Antibody substitutions against an archaeal molybdopterin synthase sulfur carrier subunit

The target is the sulfur carrier subunit of molybdopterin synthase, from Archaea: MDFQVHCESAVSGPDRSERRAIIVRVLFFGPLAESLGERQVEIPLEFGTTIAQLIERLGLDDFVSGGLRVAIDGNLVNEFDSAIKDSSELAFLPPVSGG

The starting antibody Fv, numbered sequentially along each chain: VH: EVQLQQSGAELVKPGASVKLSCTASGFTNRILGNHWVKQRPEQGLEWIGRIRLYNGDTKYDPKFQGKATITADTSSNSAYLQLSSLTSEDTAVYYCSRTSYDFALSYWGQGTLVTVSA VL: DIQMTQSPSSLSASLGGKVTITCKASQDISGEIAWYQHKPGKGPRLLIHYAYFLVPGIPSRFSGSGSGRDYSFSISNLEPEDIATYYCLQYKSGETFGGGTKLEIK

Predicted starting complex, target first:
């Protein structure tokens, strides 16, 4: 009965090219992963969702201020105002490696 | 399967306080927030506030600042709504709900009726 | 705070027909809107999230559309079980329900 992150196939918006959802694979490491009980999830987002918006939605603003690091497809990012691409992999890394 | 079980109906007097509970089973630690929603008789749904379970962060609709206090107990996978200084306007059904990673209010409890009567 | 203006407050329609309900947000919500069906004695039921996406198990006669501040929800091929009150909810920043639309089928 639960939501599944595989709802990309249900594209029913009026203009598919401008309103498709993206599916983003999100990885959590260290204490964050333990807190959530998950190490990875697939999250549906609207086209144009930025990294900053995703951080806000996950409630990670304070962690990022405290040094939580973000990588997209293995590359650390310093600016969060860019849109996330469909099928991207985002990793939320602790400020201390492994910690 | 995710289930949200709410505490039973309450009959309380004006000026008192009441504390409602909501306990989740099934998908623990994957639910980002526990939300509370009010519905007065023959009225619409009103969002009260939420708590993020993993860090205890709360947010309230301004209408409920000072009226509602939301807390959580992660060891029992429970969230609570305390309503203070009750008046007849607090007579309502109170729903708990939890988000999933789609960020919508996806899971809902059965509701708890609170009746405030002299 | 983001306000949601839902219209109309009530509707009456015929079986097999189509209805459309709108919600207007006071600011851009970037498609972060959900639509709920609520029947007496039960918790609300999520039908659509992210403006467009049907929850698994929800019939395809329910649909959503819109962008920015302006969003619509439609039910086609109305059936008797569709008698309910329908709500939008924005969840971009905080959570705000629309005022609701009571649907009757004549």
């Amino acid at each position: 009965m639960d939501f599944q992150v595989h709802c990309e196939s249900a594209v029913s918006g009026p203009d598919r090219s401008e309103r498709r959802a993206i599916i983003v694979r999100v990885l959590f490491f260290g204490p964050l992963a333990e807190s959530l009980g998950e190490r990875q999830v697939e999250i549906p987002l609207e086209f144009g969702t930025t990294i900053a918006q995703l951080i806000e939605r996950l409630g990670l603003d304070d962690f990022v201020s405290g040094g939580l690091r973000v990588a997209i497809d293995g590359n650390l990012v310093n600016e969060f105002d860019s849109a996330i691409k469909d099928s991207s992999e985002l990793a939320f890394l602790p400020p201390v490696s492994g910690g | 399967e995710v289930q949200l079980q709410q505490s039973g109906a309450e009959l309380v007097k004006p000026g008192a306080s009441v504390k409602l509970s909501c306990t989740a089973s099934g998908f623990t630690n994957r639910i980002l927030g526990n939300h509370w929603v009010k519905q007065r008789p023959e009225q619409g749904l009103e969002w009260i506030g939420r708590i993020r379970l993993y860090n205890g962060d709360t947010k309230y609709d301004p209408k409920f600042q000072g009226k509602a206090t939301i807390t959580a107990d992660t060891s029992s996978n429970s969230a609570y709504l305390q309503l203070s200084s009750l008046t007849s306007e607090d007579t309502a059904v109170y729903y708990c709900s939890r988000t999933s990673y789609d960020f919508a209010l996806s899971y809902w409890g059965q509701g708890t009726l609170v009746t405030v009567s002299a | 705070d983001i306000q949601m203006t839902q219209s109309p407050s009530s509707l009456s329609a015929s079986l097999g027909g189509k209805v459309t309900i709108t919600c207007k947000a006071s600011q851009d919500i970037s498609g972060e809107i959900a639509w709920y069906q609520h029947k007496p004695g039960k918790g609300p039921r999520l039908l659509i999230h992210y403006a467009y996406f049907l929850v698994p198990g929800i019939p395809s006669r329910f649909s959503g559309s819109g962008s920015g501040r302006d969003y619509s929800f439609s039910i086609s091929n109305l059936e008797p079980e569709d008698i309910a009150t329908y709500y939008c909810l924005q969840y971009k920043s905080g959570e705000t329900f629309g005022g609701g639309t009571k649907l009757e089928i004549k």

All structures and outcomes here are computed predictions, untested by experiment.

1. The first trial puts aspartate in place of heavy-chain Arg52, in CDR-H2. The arginine hydrogen-bonds to the backbone of target Glu56 and rests against Gly59. Predicted affinity is essentially unchanged, so the starting design remains the parent sequence. The short aspartate finds no lasting contact, the pose shifts, and heavy-chain Tyr54 loses its hydrogen bond to target Gly59. The contacts do not explain why these losses are tolerated.

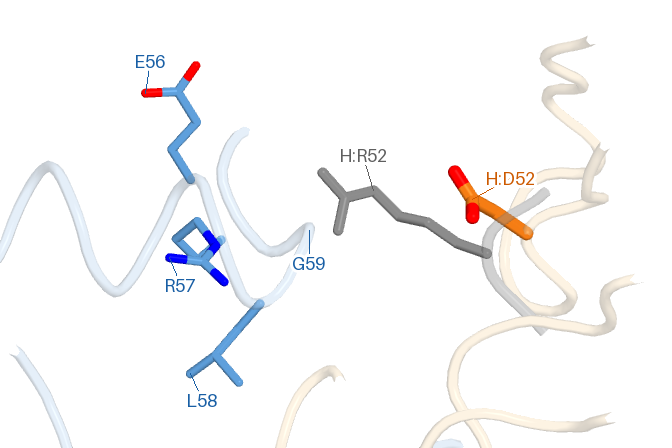
Aspartate in place of heavy-chain Arg52 near target Glu56 and Gly59, with the old side chain gray, the new one orange and target residues blue. Throughout, dashed lines are the polar contacts of just the one model drawn; the text goes by what most predictions agree on, which may be fewer bonds.

2. Methionine goes in place of both heavy-chain Tyr101 (CDR-H3) and light-chain Tyr91 (CDR-L3). The former lies against target Glu38, Val41, Ile43 and Leu58, while the latter grazes Arg57. The pair comes out level in the prediction and is dropped. Met101 holds only target Val41, and Met91 has no steady partner. New contacts from heavy-chain Asn29 to target Gly37 and heavy-chain Tyr54 to target Leu60 may compensate.

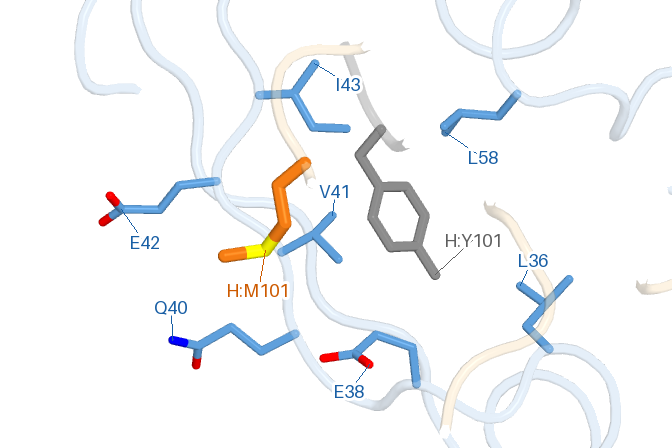
Methionine in place of heavy-chain Tyr101, with target Glu38, Val41, Ile43 and Leu58.

3. This trial combines arginine in place of heavy-chain Tyr54 (CDR-H2) with lysine in place of light-chain Ser30 (CDR-L1). The tyrosine touches target Phe63 and hydrogen-bonds to the Gly59 backbone, and the serine brushes Glu46. Predicted affinity rises, and this becomes the parent sequence. In a shifted pose, Arg54 keeps the tyrosine's contacts, reaches target Ser35, Leu36 and Leu60, and forms a salt bridge with Asp62. Lys30 still only brushes target Glu46. A long, positively charged side chain plausibly suits this mix of nonpolar and acidic residues, though neither substitution is tested alone.

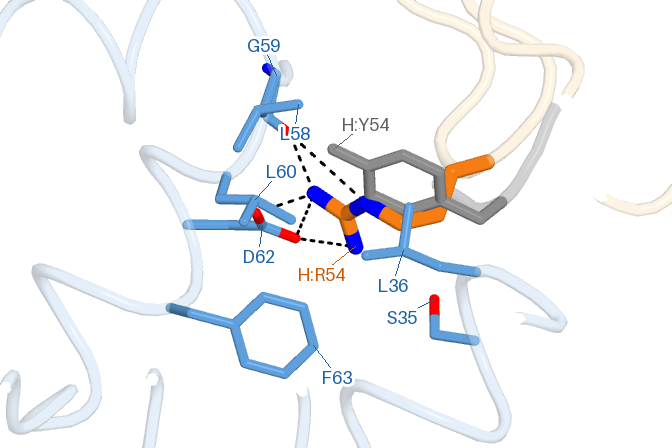
Arginine in place of heavy-chain Tyr54, with target Ser35, Leu36, Gly59, Leu60, Asp62 and Phe63.

4. Next comes serine in place of heavy-chain Asp102, a CDR-H3 residue in faint contact with target Pro44. The substitution is computed to be favorable and is carried forward. Serine touches Pro44 just as lightly, but the pose moves. Heavy-chain Ile31 settles against target Phe28 and Leu36, and heavy-chain Arg30 trades its Glu38 salt bridge for a backbone hydrogen bond with Leu36. Heavy-chain Arg52 loses its bond to target Glu56. Removing an unpaired negative charge near an acid-rich target may be what helps.

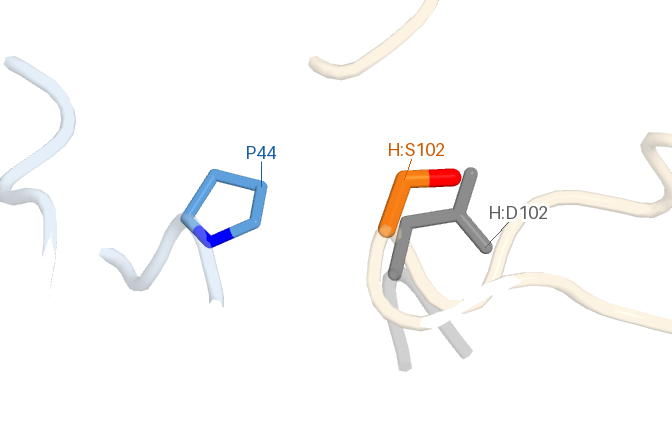
Serine in place of heavy-chain Asp102, beside target Pro44.

5. Histidine is tried in place of light-chain Tyr91, whose backbone now hydrogen-bonds to target Arg57. Predicted affinity holds steady, and the parent sequence stays. The bond survives a shift in pose, probably because histidine offers the same backbone atoms.

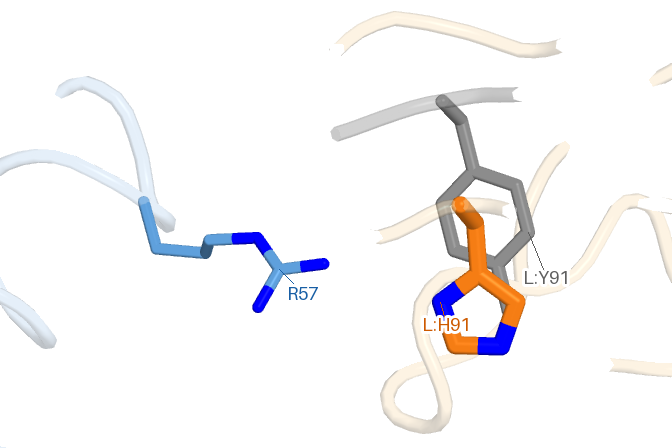
Histidine in place of light-chain Tyr91, beside target Arg57.

6. In CDR-H1, leucine goes in place of heavy-chain Thr28, which hydrogen-bonds to the backbone of target Gly37. The prediction shows no real difference, so threonine remains. Leucine has no hydroxyl and makes no stable contact, suggesting that this bond contributes little.

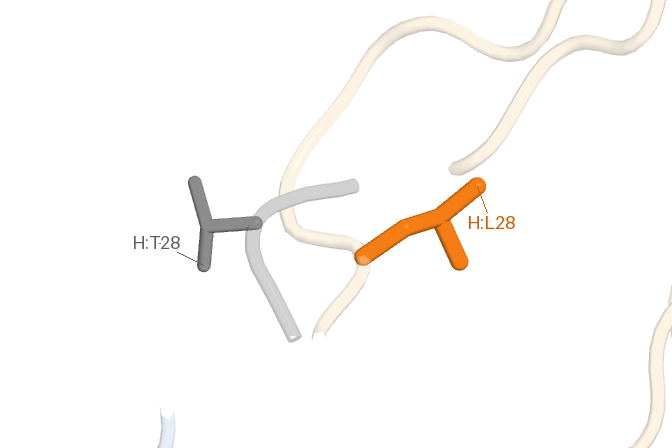
Leucine in place of heavy-chain Thr28, with the old binder overlaid on the new pose and no target residue near enough to draw.

7. The light chain receives arginine in place of Lys30, which now leans on target Glu46, and isoleucine in place of Phe53, a CDR-L2 residue resting on target Ala21. Together they are computed to be neutral and are not kept. Arg30 gains a salt bridge with Glu46, while Ile53 nearly loses Ala21. The effects may cancel, or both may be small.

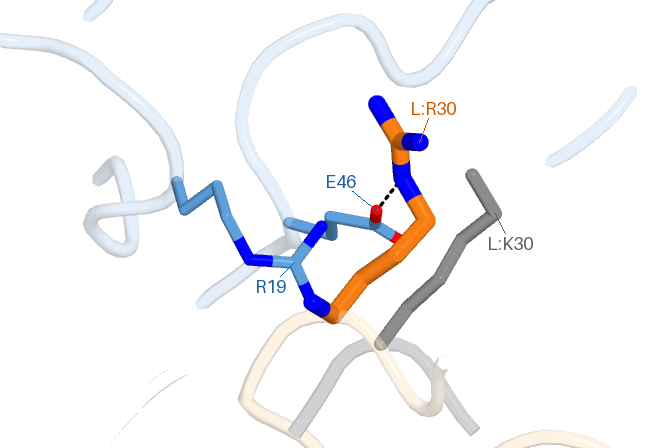
Arginine in place of light-chain Lys30, with target Arg19 and Glu46.

8. Phenylalanine goes in place of light-chain framework residue His49, and leucine in place of light-chain Tyr52 in CDR-L2. The old residues only skim target Pro44 and Glu18, respectively. Predicted affinity stays about the same, and so does the parent sequence. Phe49 meets target Phe3 and Leu52 grazes target Arg19, apparently too little gain to matter.

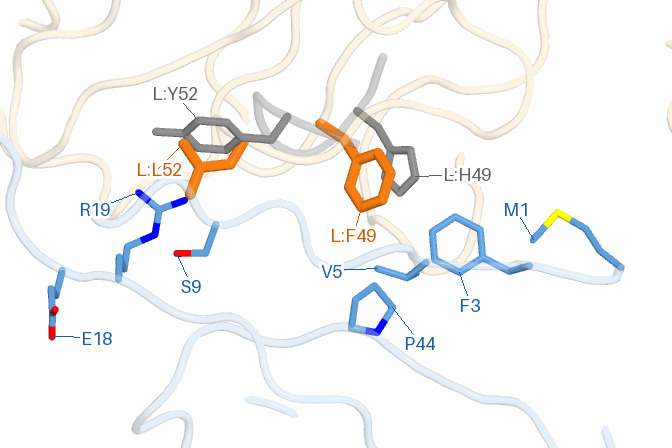
Phenylalanine in place of light-chain His49 and leucine in place of light-chain Tyr52, with target Phe3, Glu18, Arg19 and Pro44.

9. This trial pairs lysine in place of heavy-chain Arg52, now resting on target Gly59, with tryptophan in place of light-chain Tyr52, which skims target Glu18. The design comes out behind in the prediction and is set aside. Trp52 reaches target Asp15 and Ala21, but Lys52 has no steady contact, and light-chain Tyr91 loses its hydrogen bond to target Arg57. The added surface seemingly fails to cover the losses, though either substitution could be responsible.

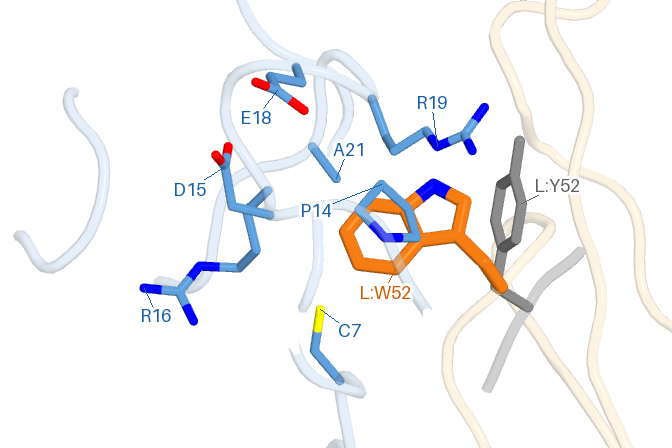
Tryptophan in place of light-chain Tyr52, with target Asp15, Glu18, Arg19 and Ala21.

10. Asparagine alone is tried in place of heavy-chain Arg52, the residue against target Gly59. Predicted affinity falls, and arginine stays. Asn52 hydrogen-bonds to the Gly59 backbone, but the pose shifts and heavy-chain Arg54 leaves target Leu60. Since aspartate is tolerated in the starting design, the value of Arg52 may depend on its surroundings, which now include Arg54.

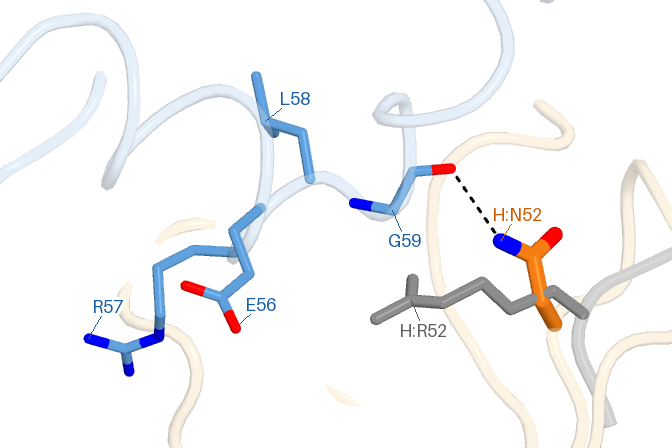
Asparagine in place of heavy-chain Arg52, with target Glu56, Arg57, Leu58 and Gly59.

11. The heavy chain takes glycine in place of Ile31 (CDR-H1) and threonine in place of Arg52. The isoleucine nestles against target Phe28, Leu36 and Leu58, and the arginine against Gly59. Predicted affinity decreases sharply, and both substitutions are discarded. Gly31 retains only a faint touch on Leu58, and Thr52 holds nothing steadily. Heavy-chain Arg54 again leaves target Leu60, and light-chain Tyr91 loses its bond to target Arg57. Uncovering a hydrophobic patch probably adds to the cost of replacing Arg52.

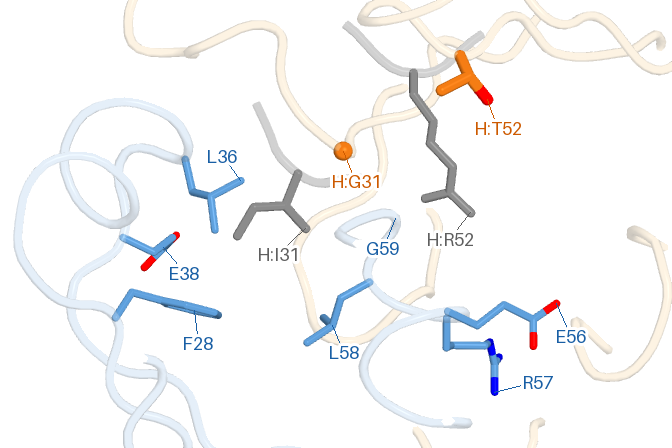
Glycine in place of heavy-chain Ile31 and threonine in place of heavy-chain Arg52, with target Phe28, Leu36, Leu58 and Gly59.

12. Glycine goes in place of heavy-chain Phe103 (CDR-H3), and leucine in place of light-chain Ile33 (CDR-L1). The phenylalanine sits against target Ile43, Arg57 and Leu58, while the isoleucine has no regular target contact. The pair is expected to reduce affinity greatly and is dropped. Gly103 merely grazes Arg57, Leu33 stays clear of the target, and the pose shifts. A new salt bridge from heavy-chain Arg52 to target Asp61 does not rescue the design. Losing the aromatic ring from a nonpolar site is the likeliest cause.

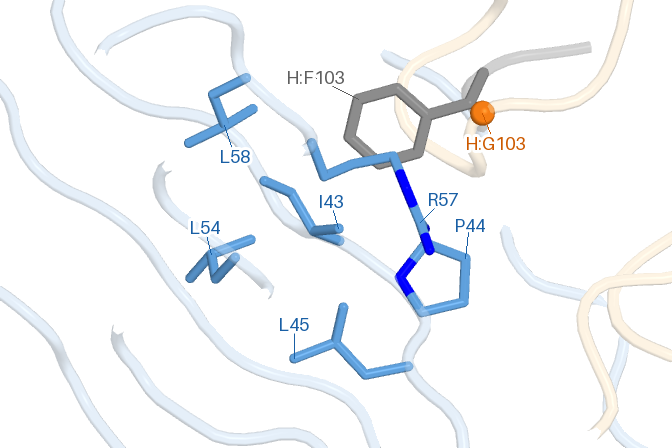
Glycine in place of heavy-chain Phe103, with target Ile43, Leu45, Leu54, Arg57 and Leu58.

13. Leucine is tried in place of heavy-chain Tyr101, which now covers target Val41 and Ile43. The substitution is computed to be unfavorable, so tyrosine stays. Leu101 reaches only Val41, and in the shifted pose light-chain Phe53 leaves target Ala21. A broad ring may span these strand residues better. Methionine also loses Ile43 in trial 2 without a net penalty, but with a different parent sequence and a second substitution.

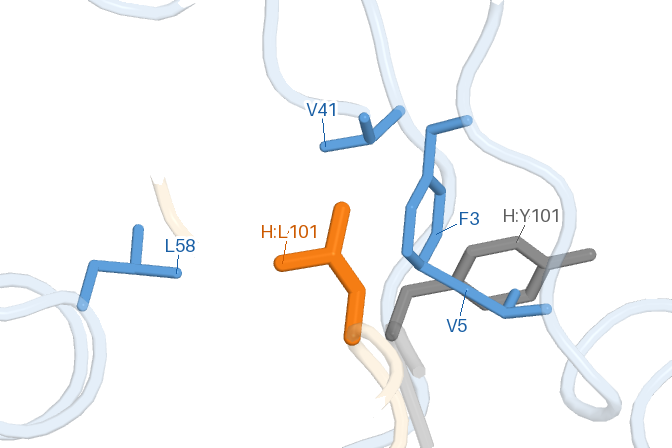
Leucine in place of heavy-chain Tyr101, with the old binder overlaid on the new pose, near target Val41 and Leu58.

14. CDR-L2 receives proline in place of light-chain Tyr50, which touches target Ala21 and Glu46, and arginine in place of light-chain Phe53, which touches Ala21. The design comes out ahead in the prediction and becomes the parent sequence. Pro50 fits along target Pro44, Leu45 and Glu46, and Arg53 keeps Ala21. As the pose shifts, heavy-chain Arg30 regains its salt bridge with target Glu38 and heavy-chain Arg52 its bond to target Glu56, while heavy-chain Ile31 leaves target Phe28 and Leu36. Compact proline may seat the loop better against the strand, and arginine may suit the acidic target, but their effects cannot be separated.

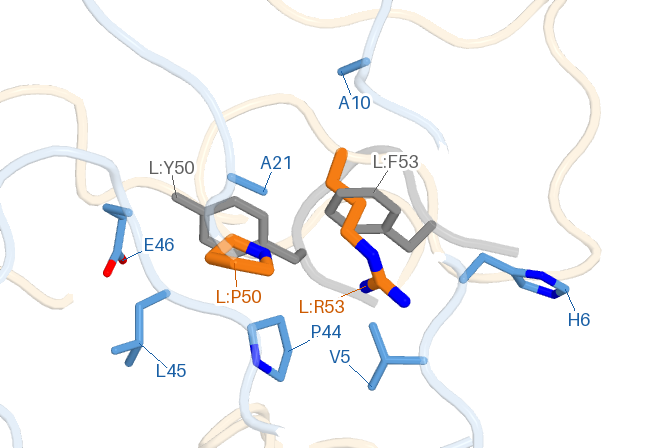
Proline in place of light-chain Tyr50 and arginine in place of light-chain Phe53, with target Ala21, Pro44, Leu45 and Glu46.

15. Proline goes in place of heavy-chain Asn29 (CDR-H1), which brushes target Leu36 and Glu38, and phenylalanine in place of light-chain Arg53, which rests on target Ala21. Predicted affinity falls steeply, and neither is kept. Pro29 lies against target Glu38 and Phe53 against Ile23. The pose moves, breaking heavy-chain Arg30's salt bridge with Glu38 and drawing light-chain Pro50 off target Leu45. Proline may constrain CDR-H1 awkwardly, or the loss of arginine may matter.

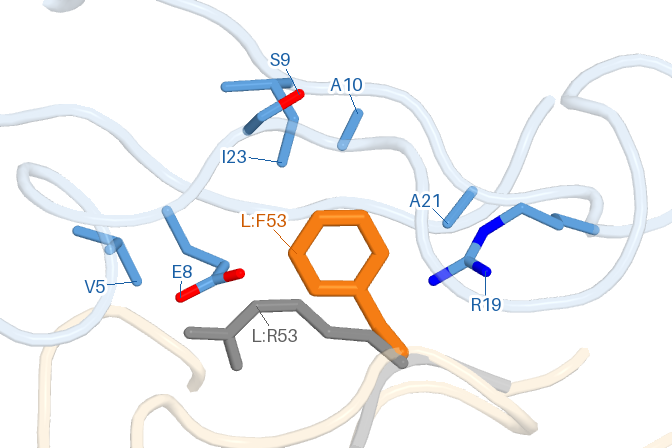
Phenylalanine in place of light-chain Arg53, with target Arg19, Ala21 and Ile23.

16. Arginine is tried in place of light-chain Lys92, a CDR-L3 residue with no steady target contact. Predicted affinity is much as before, and lysine remains. Arg92 only grazes target Gln53, so swapping one positive charge for another probably changes little.

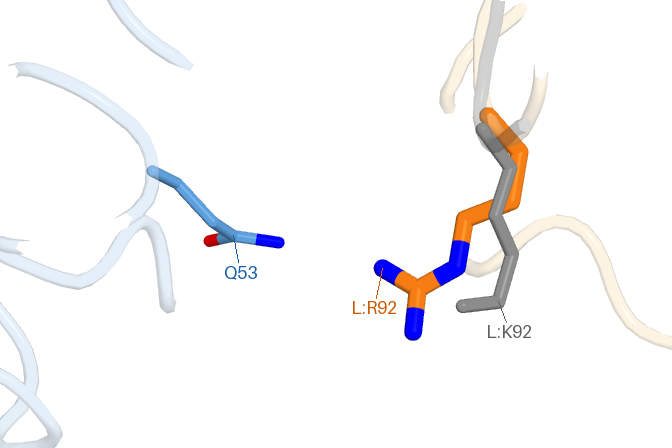
Arginine in place of light-chain Lys92, near target Gln53.

The best design comes from trial 14 and carries heavy-chain Arg54 and Ser102 with light-chain Lys30, Pro50 and Arg53. It comes out far ahead of the start in the prediction, with moderate confidence in the modelled interface.

Its sequence is: VH: EVQLQQSGAELVKPGASVKLSCTASGFTNRILGNHWVKQRPEQGLEWIGRIRLRNGDTKYDPKFQGKATITADTSSNSAYLQLSSLTSEDTAVYYCSRTSYSFALSYWGQGTLVTVSA VL: DIQMTQSPSSLSASLGGKVTITCKASQDIKGEIAWYQHKPGKGPRLLIHPAYRLVPGIPSRFSGSGSGRDYSFSISNLEPEDIATYYCLQYKSGETFGGGTKLEIK

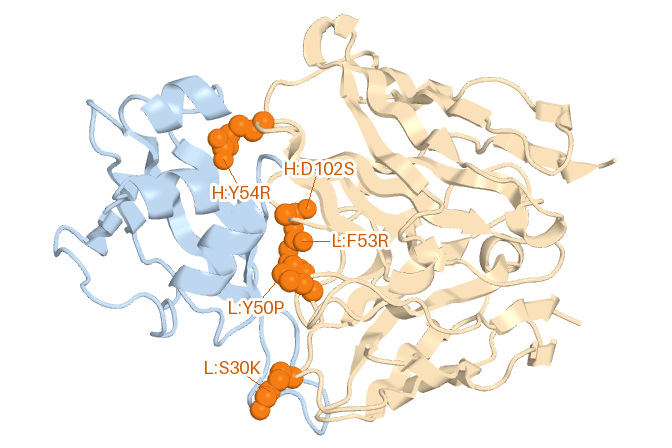
The final complex, with the target pale blue, the binder pale orange and side chains that differ from the start shown as orange spheres.

For this target, the predictions favor an aromatic center in CDR-H3. Heavy-chain Tyr101 covers target Phe28, Val41, Ile43 and Leu58, while heavy-chain Phe103 meets Ile43, Leu45, Leu54, Arg57 and Leu58. Between them, neutral serine is preferred to aspartate.

Around that center, they favor heavy-chain arginines: Arg30 pairs with target Glu38, Arg52 bonds to the Glu56 backbone, and Arg54 reaches Asp62 and the Gly59 backbone. On the light chain, Pro50 along target Pro44 to Glu46 and Arg53 at Ala21 are favored together. Light-chain Glu32 pairs with target Arg57, although it also sits near the like charge of Glu46.

The predictions argue against leucine at heavy-chain 101 and against replacing heavy-chain Arg52 once Arg54 is present. Glycine at heavy-chain 31 or 103, and heavy-chain Pro29 combined with light-chain Phe53, also look best avoided, though that evidence comes only from paired substitutions.